# Side-chain choices in a minibinder against a protochlorophyllide reductase subunit B-like domain

The starting design was a 64-residue minibinder that laid two helices across a patch of loops and helices on its target. That target was a light-independent protochlorophyllide reductase subunit B-like C-terminal domain-containing protein from unclassified Candidatus Omnitrophota.

Target sequence: MSEHDSQNKISWDESTEQHFQKILLEIPDLIRGIAELRVSKKAESIIREEGRNVIVEKDMVDAFFAETPGGFIPAMKKSMEELNIDYTKYGHL

Starting binder sequence: NKIEKIVREFSAQQQESSDYVQKVIKTEPDPDLAVKMIEDQMKEMADIEKLFLKKLKKLLKEAQ

A model of the two together, with the target as the first chain:
């Protein structure tokens, strides 16, 4: 499987990944798998476009705001606030 | 009970979606944008409903 090794290995900053998993646990079991897929793929897209290969807190937050439907944004914000993640420093309201 | 849990989860998601729709109606003055926002939310809920029904069917079969 060497074709995609040239894509660079994408990894998560360890504390960011721990926060990602904790936020996912607050998402209803029914949709958690789809949420994980959508948000992780968006975060990977963000860093790939910037030529980076490690997802950090800003990338995760930006991905959550991009992929969360409007009706579920308040719940997502609450989850971040419980983890002391200040999404406003990344330009989100 | 697994069945009760997913029914409560789905019902809560329906309520959050309904609250959002009402908020958009109250606060977005552009009717074209308001309808677009509501349509997008309803499409997401339709996908969630499909997942709910698939999981409910599986759990009902397991309860036989």
């Amino acid at each position: 499987m060497s074709e995609h090794d040239s894509q660079n290995k994408i990894s998560w900053d360890e504390s960011t990944e721990q926060h990602f998993q904790k936020i996912l646990l607050e998402i209803p079991d029914l949709i958690r798998g789809i949420a994980e897929l959508r948000v992780s793929k968006k975060a990977e897209s963000i860093i790939r476009e910037e030529g980076r290969n490690v997802i950090v807190e800003k990338d995760m937050v930006d991905a959550f705001f991009a992929e969360t439907p409007g009706g579920f944004i308040p719940a997502m914000k609450k989850s971040m606030e419980e983890l002391n993640i200040d999404y406003t420093k990344y330009g989100h309201l | 009970n697994k069945i009760e849990k997913i029914v409560r989860e789905f019902s809560a998601q329906q309520q959050e979606s309904s609250d959002y729709v009402q908020k958009v109606i109250k606060t977005e003055p552009d009717p074209d944008l308001a309808v677009k926002m509501i349509e997008d939310q309803m499409k997401e809920m339709a996908d969630i409903e499909k997942l709910f029904l698939k999981k409910l069917k599986k759990l009902l079969k397991e309860a036989q």

On the binder's first helix, Glu9 rested against target Pro28, Glu16 against target Phe72, and Tyr20 against target Gly70 and Gly71. On the second, Gln41 hydrogen-bonded to the backbone of target Gly71, while Glu44 formed a salt bridge with target Arg38 and touched target Pro69. Binder Ile48, Leu51 and Phe52 covered the target's hydrophobic Leu30, Ile31, Ile34 and Phe72, and binder Lys55 paired with target Asp29.

All structures and binding effects here were computed, not measured, and may be mistaken. Each variant was compared with its parent, the best design up to that point.

## 1. Asparagine in place of Phe52

With asparagine in place of Phe52, predicted binding was far weaker. The phenylalanine had leaned on target Leu30, and the variant gave no reliable bound structure to inspect. A small polar amide was probably a poor substitute for a ring covering a leucine, and Phe52 stayed.

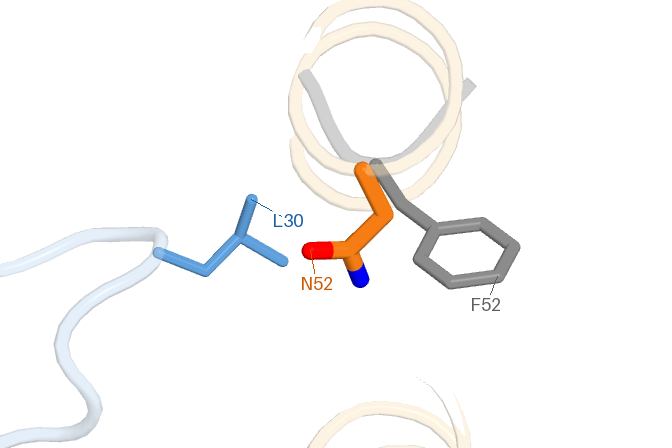
Asparagine in place of Phe52, overlaid on the parent's pose near target Leu30, with the old side chain gray, the new one orange and the target blue. In every panel, a dashed line is a polar contact in that particular model; some don't hold up in repeat predictions, and the text doesn't count them.

## 2. Tryptophan in place of Ile48

Tryptophan in place of Ile48 underperformed badly in silico. Isoleucine had sat against target Ile31 and Phe72, whereas this variant could not be placed with confidence. Both residues are hydrophobic, so the likely problem was the bulk of the indole.

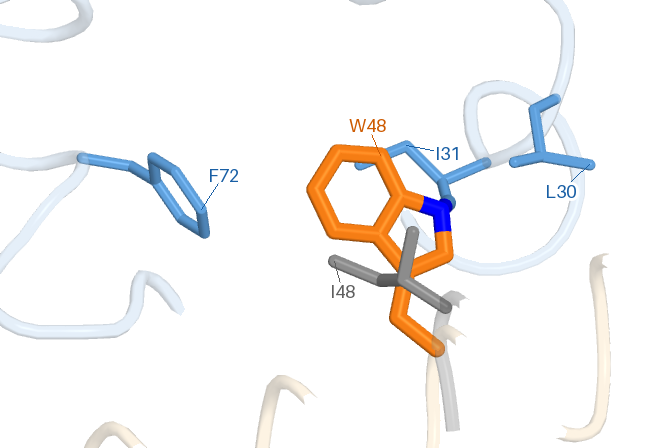
Tryptophan in place of Ile48, with target Leu30, Ile31 and Phe72.

## 3. Alanine in place of Glu16

The variant with alanine in place of Glu16 was predicted to bind far better, and it became the parent. Both side chains touched target Phe72, so the partner was unchanged. Holding a carboxylate against a nonpolar ring costs it favorable contact with water, and a methyl group presumably met the ring without that penalty.

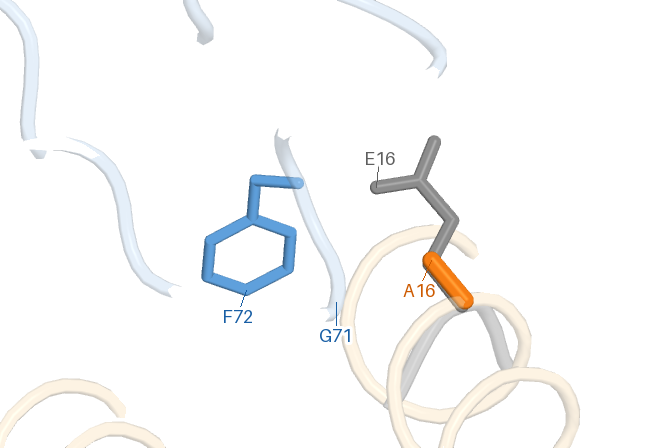
Alanine in place of Glu16, with target Gly71 and Phe72.

## 4. Isoleucine in place of Gln13

Isoleucine in place of Gln13 made predicted binding stronger and was carried forward alongside Ala16. Glutamine had touched target Pro28 and Phe72; isoleucine kept both and reached target Ile31 too. A hydrocarbon side chain plausibly suited these nonpolar neighbors better than an amide. Nearby, binder Ile6 gained contact with target Leu30, and binder Glu9 settled against target Asp29 and hydrogen-bonded to its backbone.

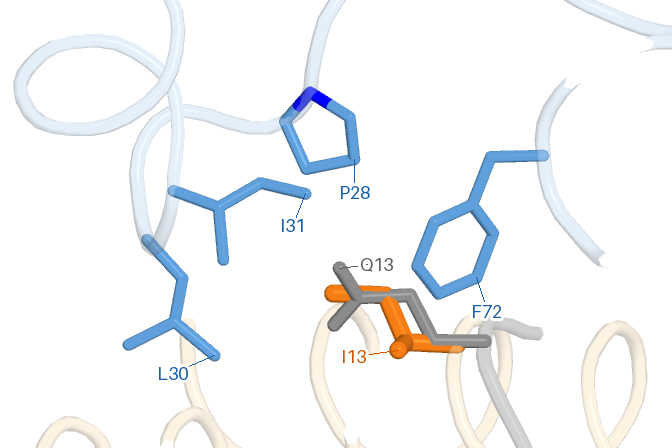
Isoleucine in place of Gln13, with target Pro28, Leu30, Ile31 and Phe72.

## 5. Phenylalanine in place of Asp47

Predicted binding was about the same with phenylalanine in place of Asp47, so the parent stood. Aspartate had no consistent partner on the target, while the ring reached target Ile34. However, binder Leu51 left target Leu30, and binder Gln41 lost a hydrogen bond to the backbone of target Gly70. The gain and the losses may have cancelled.

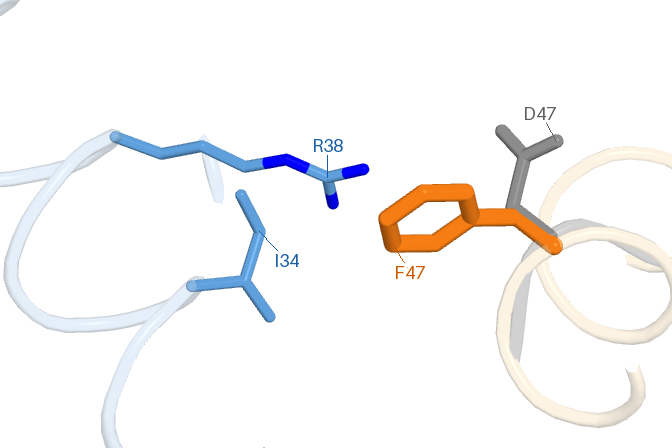
Phenylalanine in place of Asp47, with target Ile34 and Arg38.

## 6. Tyrosine in place of Ile48

With tyrosine in place of Ile48, the design was expected to be a weaker binder. Tyrosine still met target Ile31 and Phe72, but binder Ile6 and Leu51 both came off target Leu30. Leu51 shifted to target Ile34, and binder Asp47 gained a salt bridge with target Arg38. As with tryptophan, a large ring seemed to fit this spot less well than isoleucine.

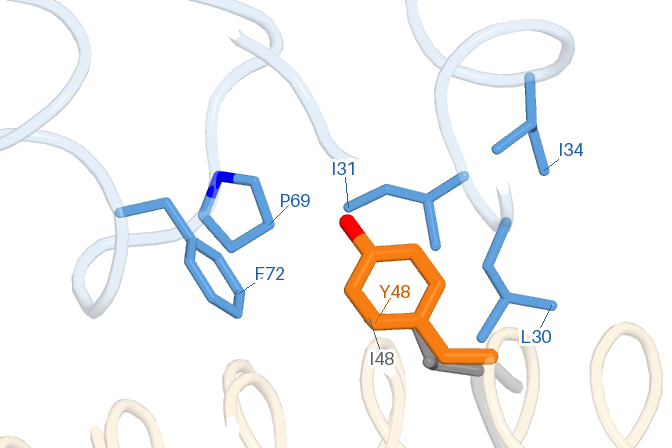
Tyrosine in place of Ile48, with target Leu30, Ile31, Ile34, Pro69 and Phe72.

## 7. Leucine in place of Ile6

Leucine in place of Ile6 performed about level with the parent in silico and was not adopted. Either isomer touched target Leu30, in keeping with their similar size and chemistry. Binder Leu51 traded target Leu30 for Ile34, and binder Gln41 lost its bond to target Gly70, with little apparent net effect.

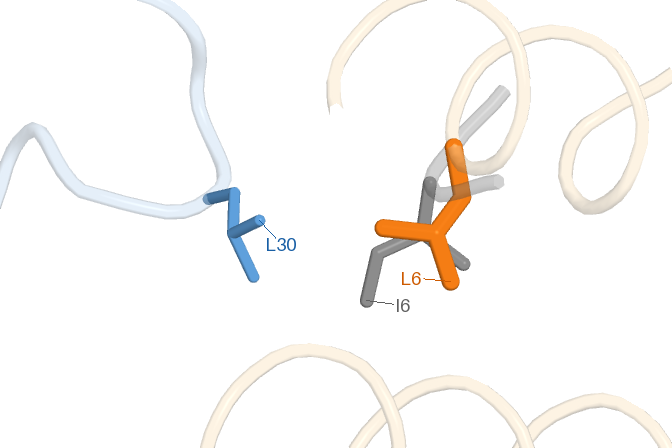
Leucine in place of Ile6, with target Leu30.

## 8. Valine in place of Glu9

Valine in place of Glu9 left predicted binding much weaker. Although close to the like charge of target Asp29, the glutamate had hydrogen-bonded to the backbone of both Asp29 and Leu30. Valine, whose side chain cannot make such bonds, kept only the contact with target Pro28. Binder Lys5 also lost a salt bridge with target Asp29. These polar interactions were apparently worth more than any relief from charge repulsion.

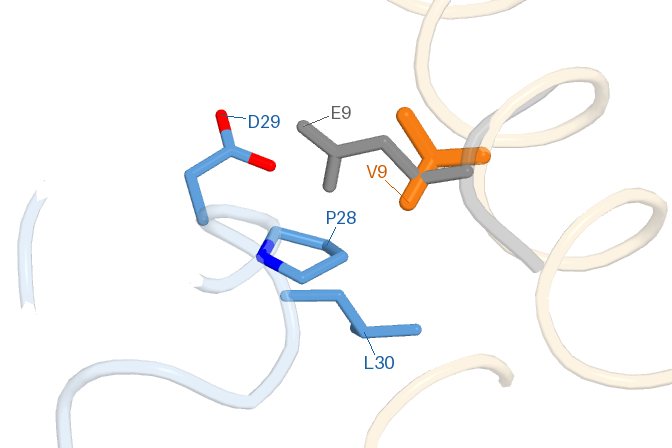
Valine in place of Glu9, with target Pro28, Asp29 and Leu30.

## 9. Mutations at Glu44, Ile48 and Lys55

This variant combined glutamine in place of Glu44, valine in place of Ile48 and arginine in place of Lys55, and it was predicted to bind far worse. Gln44 made a hydrogen bond to target Arg38 where there had been a salt bridge. The shorter Val48 held target Ile31 but lost Phe72. Arg55 formed a salt bridge with target Asp29, replacing lysine's bond to the backbone of target Leu30. Each mutation was conservative, and the damage could not be assigned to any one of them.

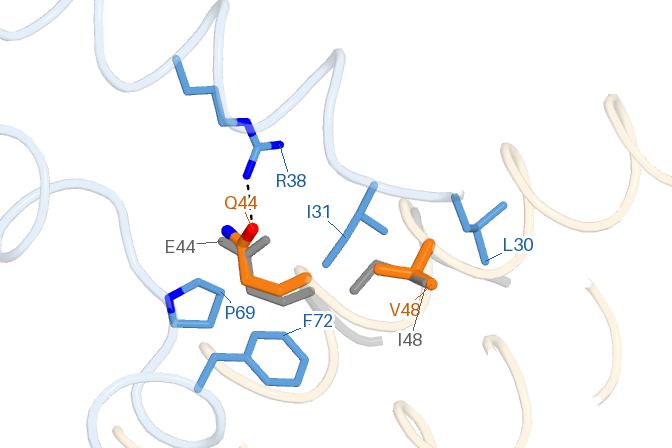
Valine in place of Ile48 and glutamine in place of Glu44, with target Leu30, Ile31, Arg38, Pro69 and Phe72.

## 10. Aspartate in place of Glu44

Aspartate in place of Glu44 underperformed the parent in silico. The salt bridge with target Arg38 and the contact with target Pro69 both survived, so the contacts offered no clear explanation. Glutamate's extra methylene may simply have allowed better geometry.

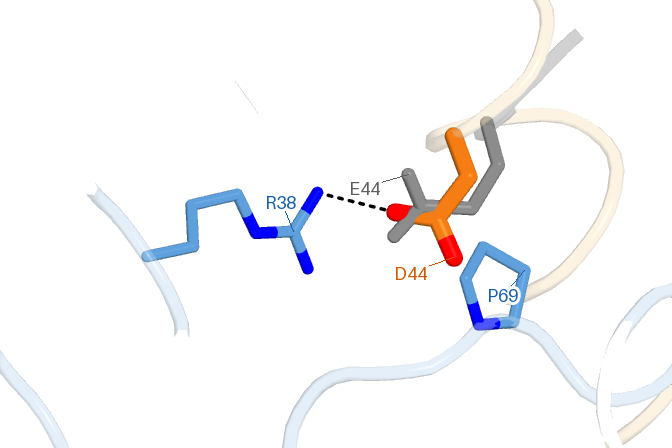
Aspartate in place of Glu44, with target Arg38 and Pro69.

## 11. Mutations at Ile13, Ala16 and Glu44

With valine in place of Ile13, valine in place of Ala16 and isoleucine in place of Glu44, the design was expected to be a much weaker binder. Val13 lost target Pro28 and Ile31, keeping only Phe72, which Val16 also touched. Ile44 stayed against target Pro69 but could not pair with target Arg38. Shorter reach at position 13 and lost charge at 44 were both plausible causes, though neither was isolated.

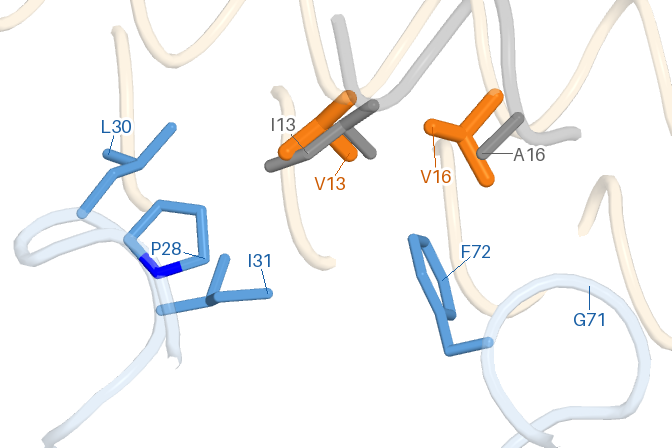
Valine in place of both Ile13 and Ala16, with target Pro28, Leu30, Ile31, Gly71 and Phe72.

## 12. Mutations at Ile6, Ile13 and Asp47

Together, leucine in place of Ile6, leucine in place of Ile13 and phenylalanine in place of Asp47 outperformed the parent in silico, and all three were carried forward. Leu6 retained target Leu30, Leu13 retained target Pro28, Ile31 and Phe72, and Phe47 added target Ile34, with the same losses elsewhere as in variant 5.

The mutations at 6 and 47 had each been neutral alone. Leucine may have fitted position 13 better, or the three may have helped jointly; without a variant carrying Leu13 alone, the question stayed open.

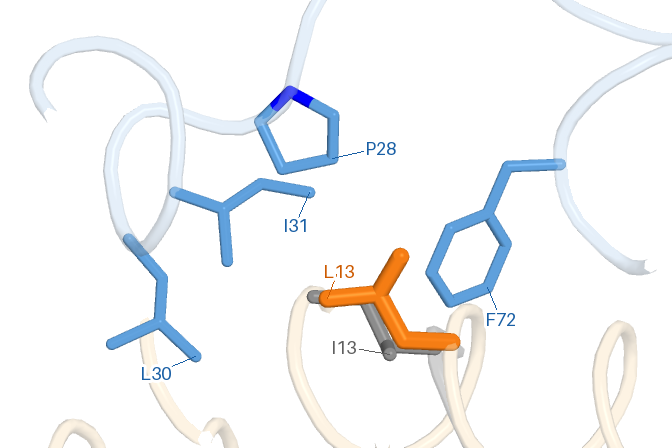
Leucine in place of Ile13, with target Pro28, Leu30, Ile31 and Phe72.

## 13. Glutamate in place of Tyr20

Glutamate in place of Tyr20 weakened predicted binding relative to the new parent. Both residues lay against target Gly70 and Gly71. Glycines leave the backbone exposed, and a flat aromatic ring probably covered that surface better than a flexible, charged side chain.

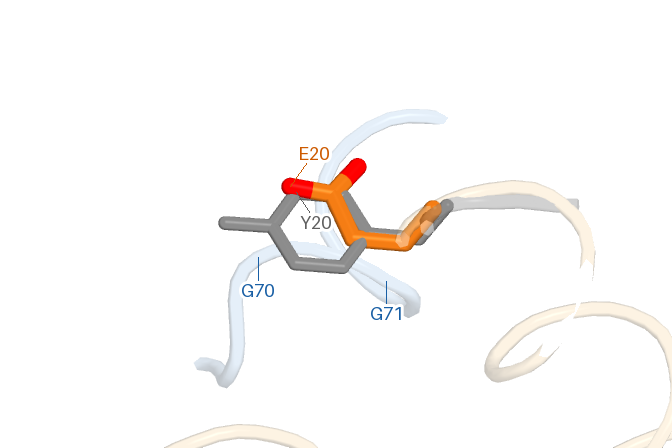
Glutamate in place of Tyr20, with target Gly70 and Gly71.

## 14. Tyrosine in place of Gln41

The variant carrying tyrosine in place of Gln41 was predicted to bind much worse. The ring spread over target Pro69, Gly70 and Gly71, but glutamine's hydrogen bond to the Gly71 backbone disappeared. Broader contact apparently did not make up for a well-placed polar partner.

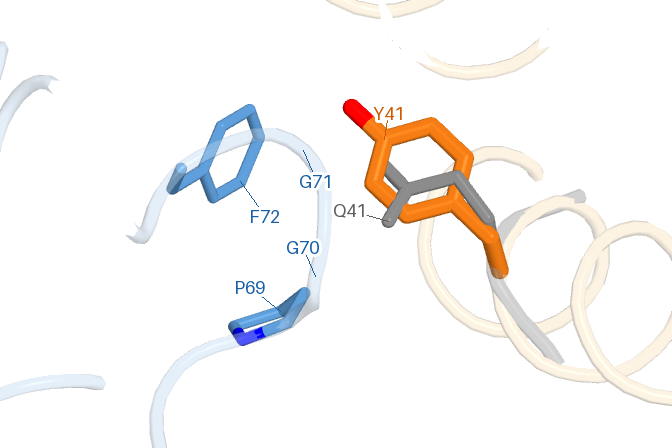
Tyrosine in place of Gln41, with target Pro69, Gly70, Gly71 and Phe72.

## 15. Mutations at Leu13, Tyr20 and Ile48

Combining phenylalanine in place of Leu13, leucine in place of Tyr20 and methionine in place of Ile48 made predicted binding far weaker. No trustworthy complex emerged, so the new contacts were unknown. In the parent, Leu13 and Ile48 had shared target Ile31 and Phe72 while Tyr20 covered the target's glycine pair. Reshaping all three may have spoiled the fit even though the replacements were hydrophobic.

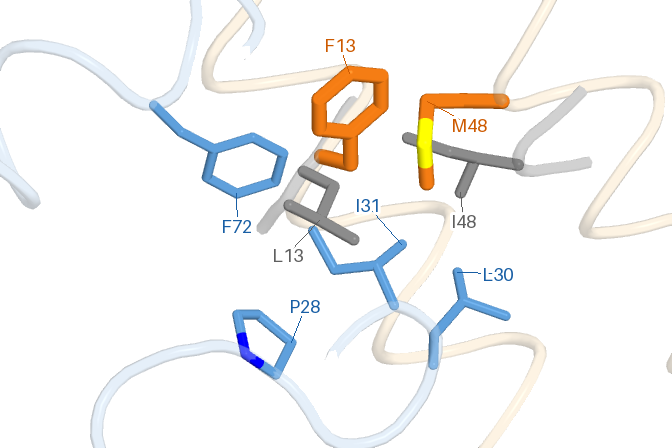
Phenylalanine in place of Leu13 and methionine in place of Ile48, with target Pro28, Leu30, Ile31 and Phe72.

## 16. Mutations at Glu9, Ala16 and Leu51

A variant with methionine in place of Glu9, asparagine in place of Ala16 and valine in place of Leu51 underperformed by a wide margin in silico. Met9 lay along target Pro28, Asp29 and Leu30 without glutamate's backbone hydrogen bonds, and Asn16 returned a polar group to target Phe72. Position 51 only grazed the target before and after, while binder Leu6 lost target Leu30. The changes at 9 and 16 echoed variants 8 and 3, but their shares could not be separated.

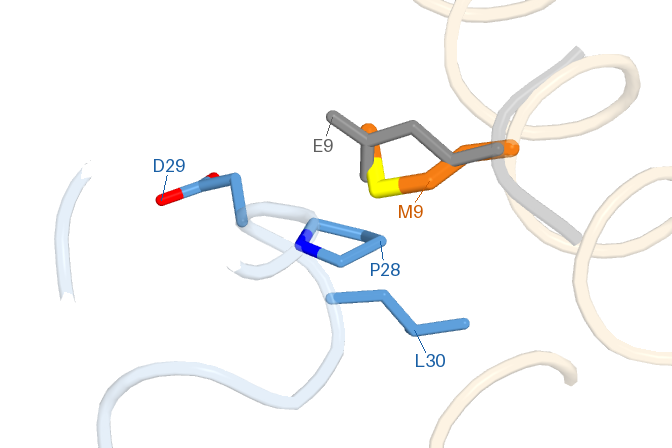
Methionine in place of Glu9, with target Pro28, Asp29 and Leu30.

## The best design and what this target wants

Variant 12 ranked highest and was predicted to bind far better than the start. It differed from the start by Leu6, Leu13, Ala16 and Phe47, and its interface was modelled with confidence.

Final binder sequence: NKIEKLVREFSALQQASSDYVQKVIKTEPDPDLAVKMIEDQMKEMAFIEKLFLKKLKKLLKEAQ

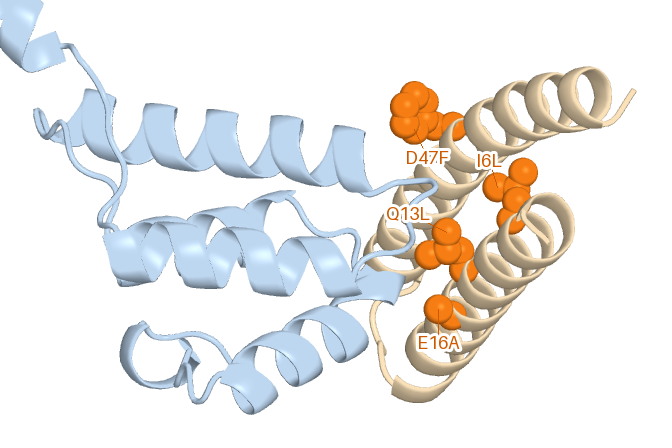
The final complex, with the target pale blue, the binder pale orange and side chains that differ from the start as orange spheres.

The predictions favored a closely fitted nonpolar center: leucine or isoleucine at binder position 13 and isoleucine at 48 against target Ile31 and Phe72, with a small alanine at 16. Around it, they favored Phe52 on target Leu30 and Tyr20 over the target's glycine pair. Position 6 accepted leucine or isoleucine, and Phe47 on target Ile34 was tolerated without helping alone.

The preferred polar anchors were binder Glu9 on the backbone of target Asp29 and Leu30, binder Gln41 on the backbone of target Gly71, and binder Glu44 opposite target Arg38. The predictions argued against trading these for hydrophobic contact, shortening Glu44, putting large rings at 48, or placing acids or amides at 13, 16, 20 or 52.